# Substitutions in a minibinder against an archaeal MoaD/ThiS family protein

Target, a MoaD/ThiS family protein from Archaea: MITVKVRILTGLKNKVGSDEVTLLFDKPVSIRRVLEAICEKFNLRNEDIFWFNILRPDLRIFVNGVDYLILGGLDAIIEQSCEIVLLGVSHGG

Starting minibinder, 76 residues: MKKKFAVEEWEEILRKKMKEKLEKVLKDSKKIDKLIEKFVKKMREKMKKVSSQVEFEKTKQEIASEVWELFKELEN

Predicted complex (target, then binder):
Amino acid sequence: MITVKVRILTGLKNKVGSDEVTLLFDKPVSIRRVLEAICEKFNLRNEDIFWFNILRPDLRIFVNGVDYLILGGLDAIIEQSCEIVLLGVSHGG
Amino acid sequence: MKKKFAVEEWEEILRKKMKEKLEKVLKDSKKIDKLIEKFVKKMREKMKKVSSQVEFEKTKQEIASEVWELFKELEN
Repeated sequence: MITVKVRILTGLKNKVGSDEVTLLFDKPVSIRRVLEAICEKFNLRNEDIFWFNILRPDLRIFVNGVDYLILGGLDAIIEQSCEIVLLGVSHGG
Repeated sequence: MKKKFAVEEWEEILRKKMKEKLEKVLKDSKKIDKLIEKFVKKMREKMKKVSSQVEFEKTKQEIASEVWELFKELEN
């Protein structure tokens, strides 16, 4: 059982209605799968999180404080319980 | 190691999504095509320098961020 705590900060809080979500998985899953599970749980549309087949450019993801891009992007596999920060940013980057 | 890194597949997605969004805010099809080719050309040049999966993912996000900012300006 893998426990993924997702802290939802600025940008998505209004859509989710919570600043923290705990997800349980029976097996290793990709970061993409975690985001899809969030969409399913909160009835979000793909365009709320994704743009094309990648993360919306105004969102950031950190897994245990490490930028998801350094881990290999959305297809990187989460093999053990962790904390994910999902953060919206305005611009400038 | 993915030498191609699926660049052609992502280019096709980029072209399709840009066209769909630009047609909602612009009427001039030649201006639309010019904008799309500008971003595709920039993407291709940046992808020539990509040598790892991490670089590929970062480059996709960089180009997408530029397109995202364009759409924010056009929709506002």

The site comprised a target loop from W51 to D58, a helical stretch bearing Y68, L69 and I70, and the nearby G72 and G73. In the starting complex, binder helix 1 lay against target F52, while helix 3 stretched from target I70 and G73 to W51. Every structure and binding outcome here was computed rather than measured. Each variant was built on, and compared with, the best design so far, called the reference.

## A64→W

Against the starting design, the A64→W variant was predicted to bind more weakly. Binder A64, on helix 3, had rested its methyl group on target W51. With tryptophan, the complex could not be modelled reliably, which suggested that the large indole ring did not fit beside the target loop. Alanine was kept.

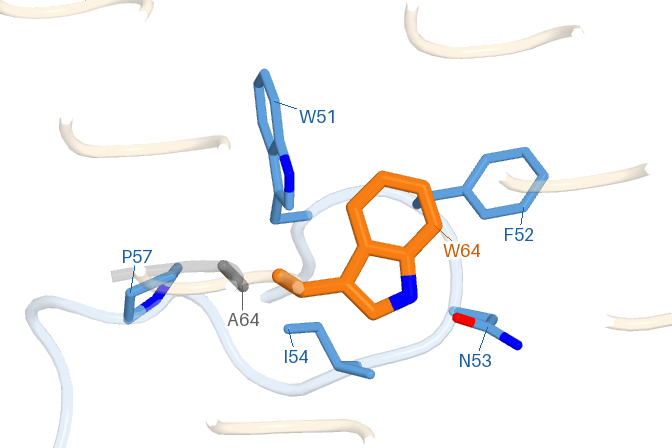
Binder A64→W beside target W51, F52, I54 and P57, with the old side chain in gray, the new one in orange and target residues in blue. Each close-up shows one of several predicted models, with close polar atoms joined by dashes; the text counts only contacts that most of the models share.

## E57→D

Modelling suggested that, upon E57→D, the binder lost affinity for the target. Binder E57, on helix 3, had lain against target G73, whereas the variant had no dependable binding geometry. Aspartate keeps the charge but is one methylene shorter, so reach may have mattered here. The reference stayed as it was.

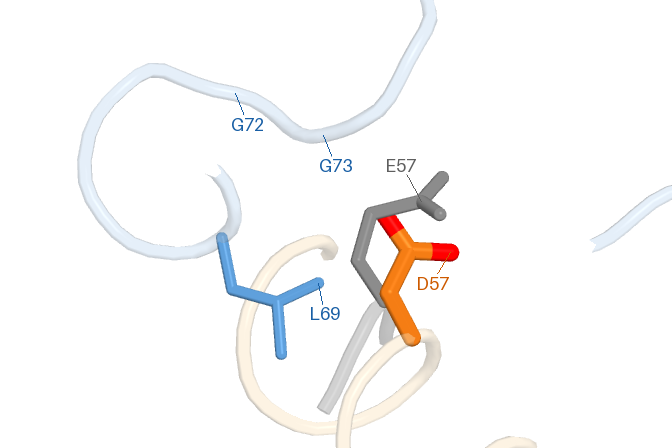
Binder E57→D near target L69, G72 and G73.

## K21→E, E57→K and S65→Q

Once K21→E, E57→K and S65→Q were introduced, the predicted interaction weakened. Binder K21, on helix 1, had only grazed target W51, as binder S65, on helix 3, had grazed target P57; binder E57 had the firmer contact, with target G73. The variant could not be placed with confidence and was dropped. The effects of the two charge reversals and the longer amide could not be separated.

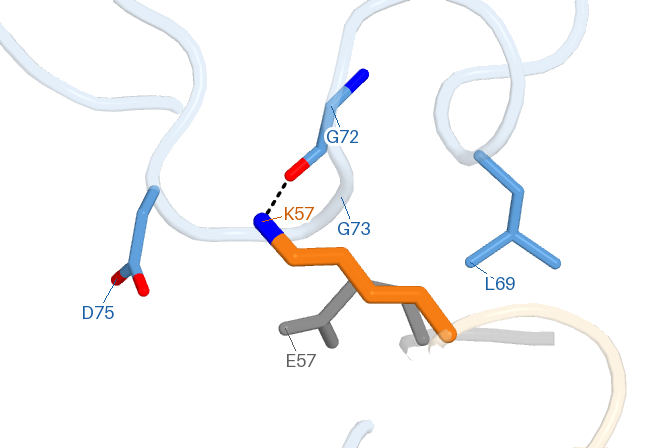
Binder E57→K near target L69, G72, G73 and D75.

## K17→N

Compared with the reference, the K17→N variant was predicted to bind far more tightly. Binder position 17, on helix 1, touched target F52 both as lysine and as asparagine, so the contacts alone did not explain the gain. A short, neutral amide may have been easier to bury beside the phenyl ring than a long, charged chain. This variant became the reference.

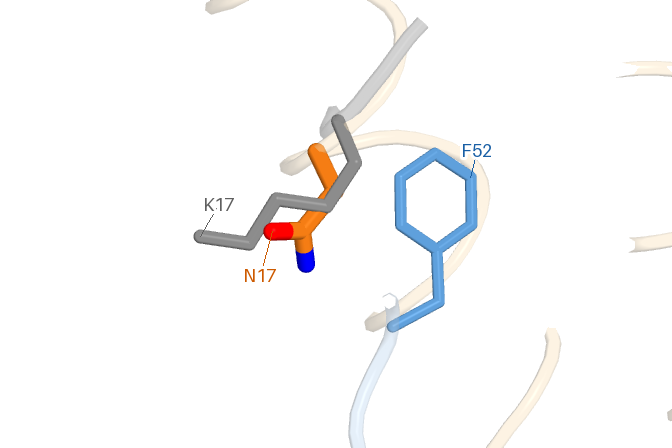
Binder K17→N beside target F52.

## K60→L, E69→D and F71→E

With K60→L, E69→D and F71→E, all on helix 3, the binder was computed to lose much of its affinity. Binder K60 had leaned on target I54, binder E69 had brushed target H91, and binder F71 had met target W51. No trustworthy complex emerged, and the set was discarded. Trading an aromatic partner of the indole for a carboxylate was a plausible cause, although it was not tested alone.

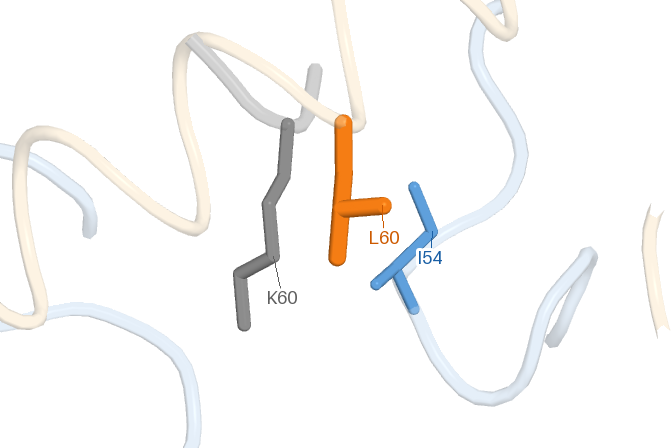
Binder K60→L beside target I54.

## F71→Y

When F71→Y was introduced, the modelled interaction weakened sharply. The binder's tyrosine still lay against target W51, but contacts shifted elsewhere. Binder W10 lost its hydrogen bond to the backbone of target F52, binder K21 left that same residue, and binder A64 moved from target W51 to I54. Accommodating the added hydroxyl may have altered how both helices sat on the loop. Phenylalanine was retained.

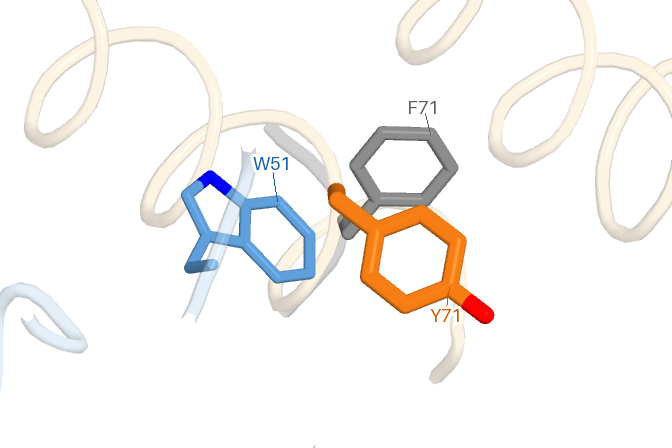
Binder F71→Y beside target W51.

## I13→L, E57→Y and E69→T

The variant combining I13→L, E57→Y and E69→T was predicted to bind far more weakly than the reference. On helix 1, binder I13 had touched target F52 and N53, but leucine reached only N53. Binder Y57 stayed on target G73 and hydrogen-bonded to target D75, replacing a close approach of like charges, while binder T69 lost a faint contact with target H91. Binder M18 and K21 also came away from target F52, and the thinner cover over that ring may have outweighed the new bond. None of these substitutions was kept.

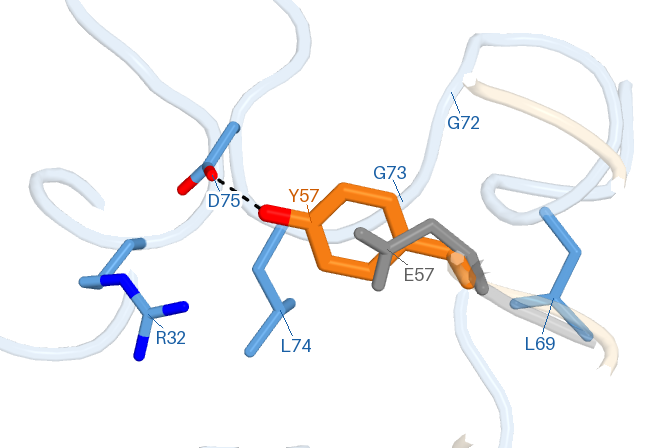
Binder E57→Y near target R32, G73 and D75.

## N17→D, K21→L and Q61→A

Modelling indicated that N17→D, K21→L and Q61→A together cost the binder affinity. Binder Q61, on helix 3, had bridged the site, lying against target I54 and L69 and hydrogen-bonding to target Y68 and the L55 backbone. Alanine made neither bond and scarcely reached I54 and L69.

Binder D17 added a hydrogen bond to the backbone of target F52, and binder W10 and A64 gained packing on that residue, although binder L21 held only target W51. Binder A64 and V67 lost contact with W51. The missing glutamine bridge was a likely but unisolated cause, and the reference stood.

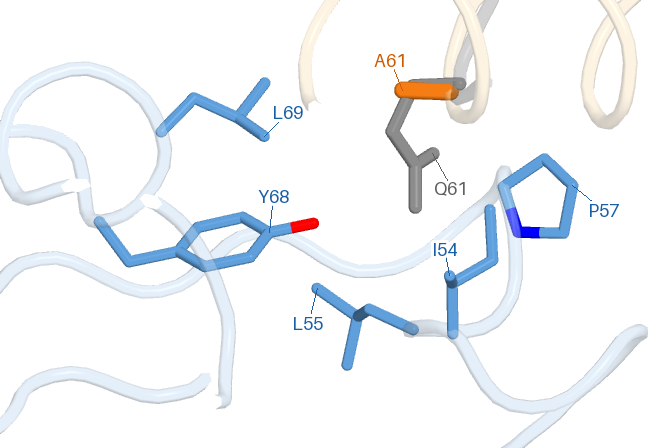
Binder Q61→A among target I54, L55, Y68 and L69.

## K27→S, Q53→R and V67→I

Once K27→S, Q53→R and V67→I were in place, the predicted interaction strengthened. Binder position 27, in a loop, had no lasting target contact before or after. On helix 3, binder R53 settled against target G72, which glutamine had only skimmed, and binder I67 kept valine's contacts with target W51 and F52. Binder E57 also no longer lay close to the like charge of target D75. Fuller packing and reduced repulsion could both have helped, but no single substitution could be credited. All three entered the new reference.

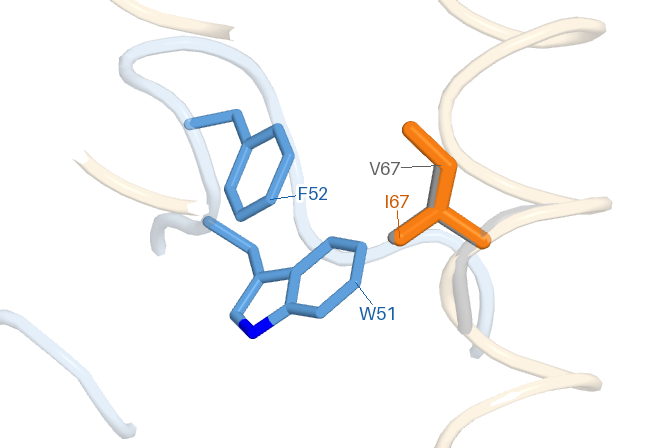
Binder V67→I beside target W51 and F52.

## L14→E, K60→F and I67→W

Relative to this reference, the L14→E, K60→F and I67→W variant was expected to bind far more weakly. Binder L14, on helix 1, had contacted target F52, binder K60 had met target I54, and binder I67 had touched target W51 and F52. The variant gave no credible bound arrangement and was set aside. A charge against the phenyl ring, crowding by the new aromatics, or both might have been responsible.

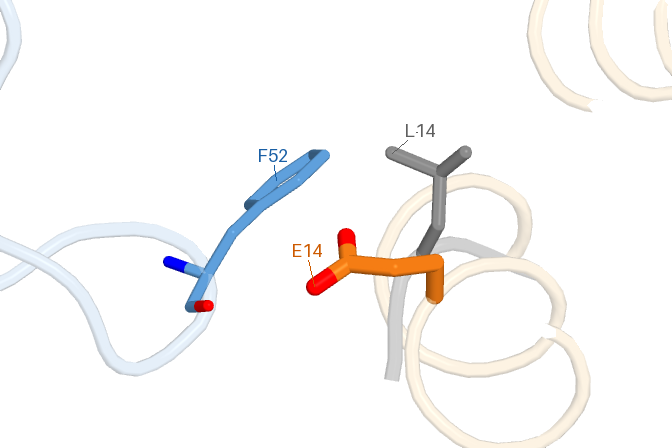
Binder L14→E beside target F52, with the variant superimposed on the earlier design's pose.

## R53→D, E57→W and K72→E

Upon R53→D, E57→W and K72→E, all on helix 3, the binder's modelled affinity fell steeply. Binder D53 gave up arginine's contact with target G72, and binder position 72 had no steady contact in either form. Binder W57 spread over target I54 and G72 through D75 and hydrogen-bonded to the G72 backbone, while binder A64 gained target I54. These added contacts did not account for the outcome. Replacing two positive charges with negative ones may have been costly near an acidic residue such as target D75. The reference was unchanged.

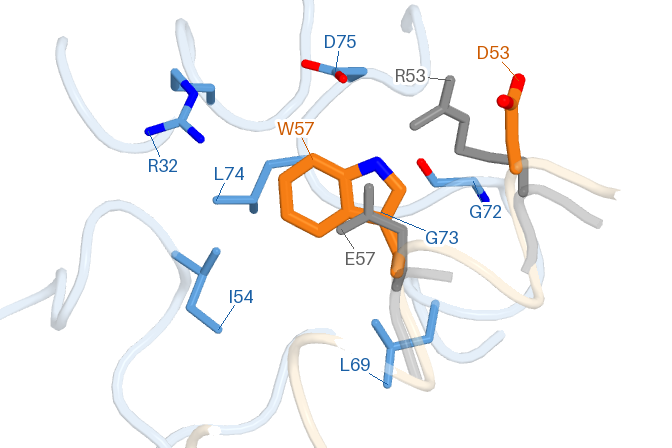
Binder E57→W and R53→D near target I54, G72, G73 and D75.

## A64→V

With A64→V introduced, the predicted interaction persisted at about the same strength. Binder V64 kept alanine's contact with target W51 and also reached target F52, I54 and P57, but binder W10 lost its hydrogen bond to the F52 backbone. The gain and loss may have cancelled. The position apparently had room for valine, though not for tryptophan, and alanine remained in the reference.

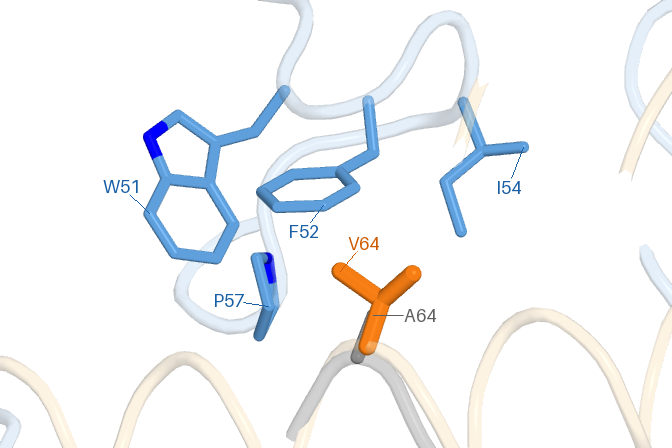
Binder A64→V among target W51, F52, I54 and P57.

## F71→Y in the I67 background

Made on the updated reference, the F71→Y variant was predicted to bind more weakly, though by a smaller margin than before. Binder Y71 again stayed on target W51, binder K21 again left target F52, and binder A64 again exchanged target W51 for I54. Binder I67 lost W51 as well. The recurring shifts supported the inference that the hydroxyl disturbed neighbouring packing, and phenylalanine stayed.

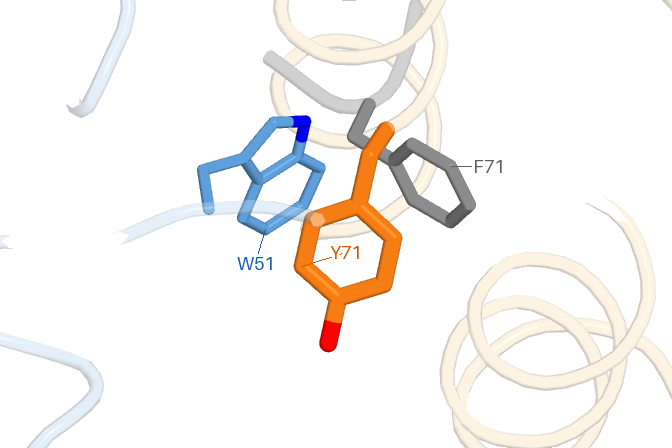
Binder F71→Y next to target W51.

## I67→L

Modelling suggested that I67→L lowered the binder's affinity. Binder I67 had spanned target W51 and F52, whereas leucine touched only F52. Because these side chains are isomers, the difference pointed to shape: branching at the β-carbon, shared by isoleucine and the original valine, may have helped to engage both rings. Isoleucine was kept.

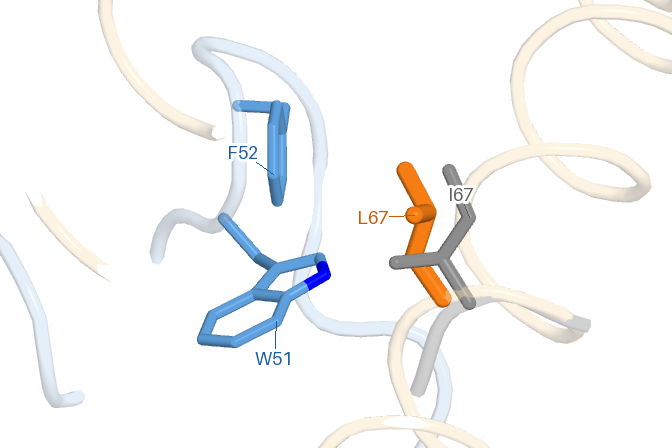
Binder I67→L beside target W51 and F52.

## I13→M, L14→I and K58→S

After I13→M, L14→I and K58→S were introduced, the computed interaction weakened greatly. Binder M13 preserved the contacts with target F52 and N53, but binder I14 lost F52. On helix 3, binder S58 hardly reached target L69, where lysine had rested. Binder W10 also lost its hydrogen bond to the target backbone, and binder K60 and Q61 left target I54, although binder A64 gained I54 and binder E57 gained target G72. Packing seemed to have loosened in several places, with no one substitution isolated, and the variant was dropped.

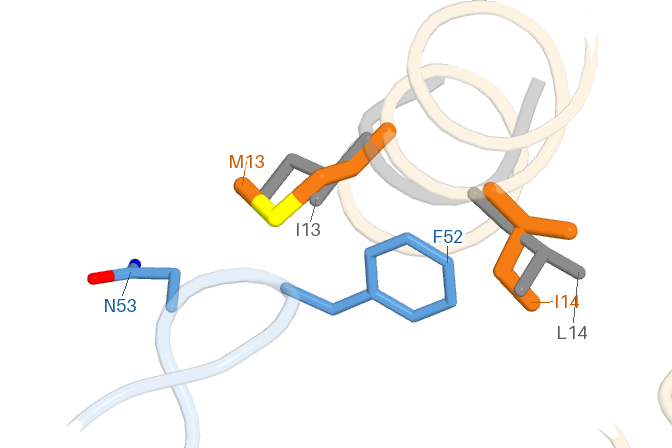
Binder I13→M and L14→I beside target F52 and N53.

## S65→R

The S65→R variant and the reference were predicted to bind about equally well. Binder R65 lay against target P57, which serine had only brushed. That extra contact, probably at the rim of the interface, brought no evident advantage and was not carried forward.

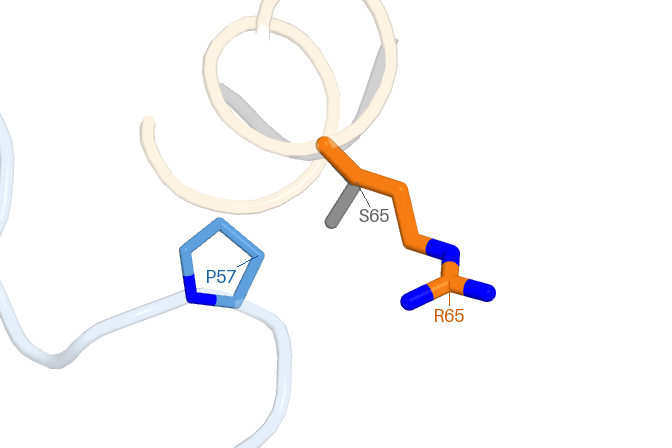
Binder S65→R beside target P57.

## The resulting design and the target's preferences

The best design carried K17→N, K27→S, Q53→R and V67→I. It had a confidently modelled interface and was predicted to bind far more tightly than the starting design.

Final sequence: MKKKFAVEEWEEILRKNMKEKLEKVLSDSKKIDKLIEKFVKKMREKMKKVSSRVEFEKTKQEIASEIWELFKELEN

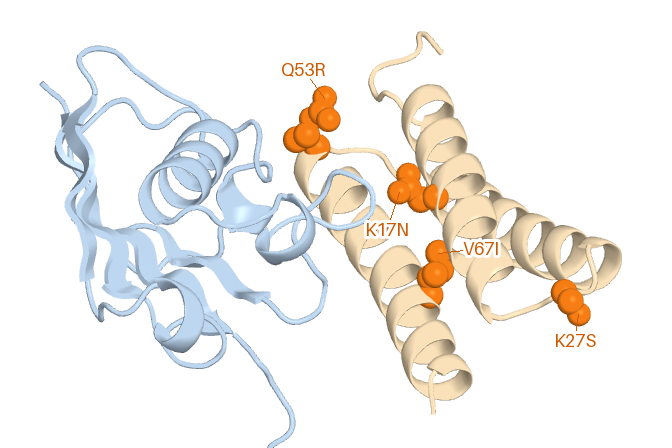
The whole final complex, with the target in pale blue, the binder in pale orange and the side chains that differ from the start as orange spheres.

The predictions favored a binder that enclosed target W51 and F52 with closely fitted side chains. Around F52, this meant hydrophobic binder I13, L14 and M18, the long chain of K21, and a hydrogen bond from W10 to the target backbone. Asparagine in place of lysine at binder position 17 gave the only gain traceable to one substitution. Around target W51, the models favored a small residue at binder position 64, a β-branched one at 67 and phenylalanine at 71. Binder W68, never varied, covered target W51 and R56 through D58.

Across the rest of the site, the favored design used binder Q61 to hydrogen-bond to both the target's loop and its helix. Binder V54 met target I70, and the long side chains of binder R53, E57, K58 and K60 reached target G72, G73, L69 and I54, respectively. Of these, only position 57 was varied alone.

The predictions argued against tryptophan at binder position 64, aspartate at 57, leucine at 67 and tyrosine at 71. Less directly, they disfavored acidic replacements for the hydrophobic residues facing the target's W51 and F52. Added contacts did not by themselves improve predicted binding, and no variant that gave up contacts with those two residues surpassed its reference.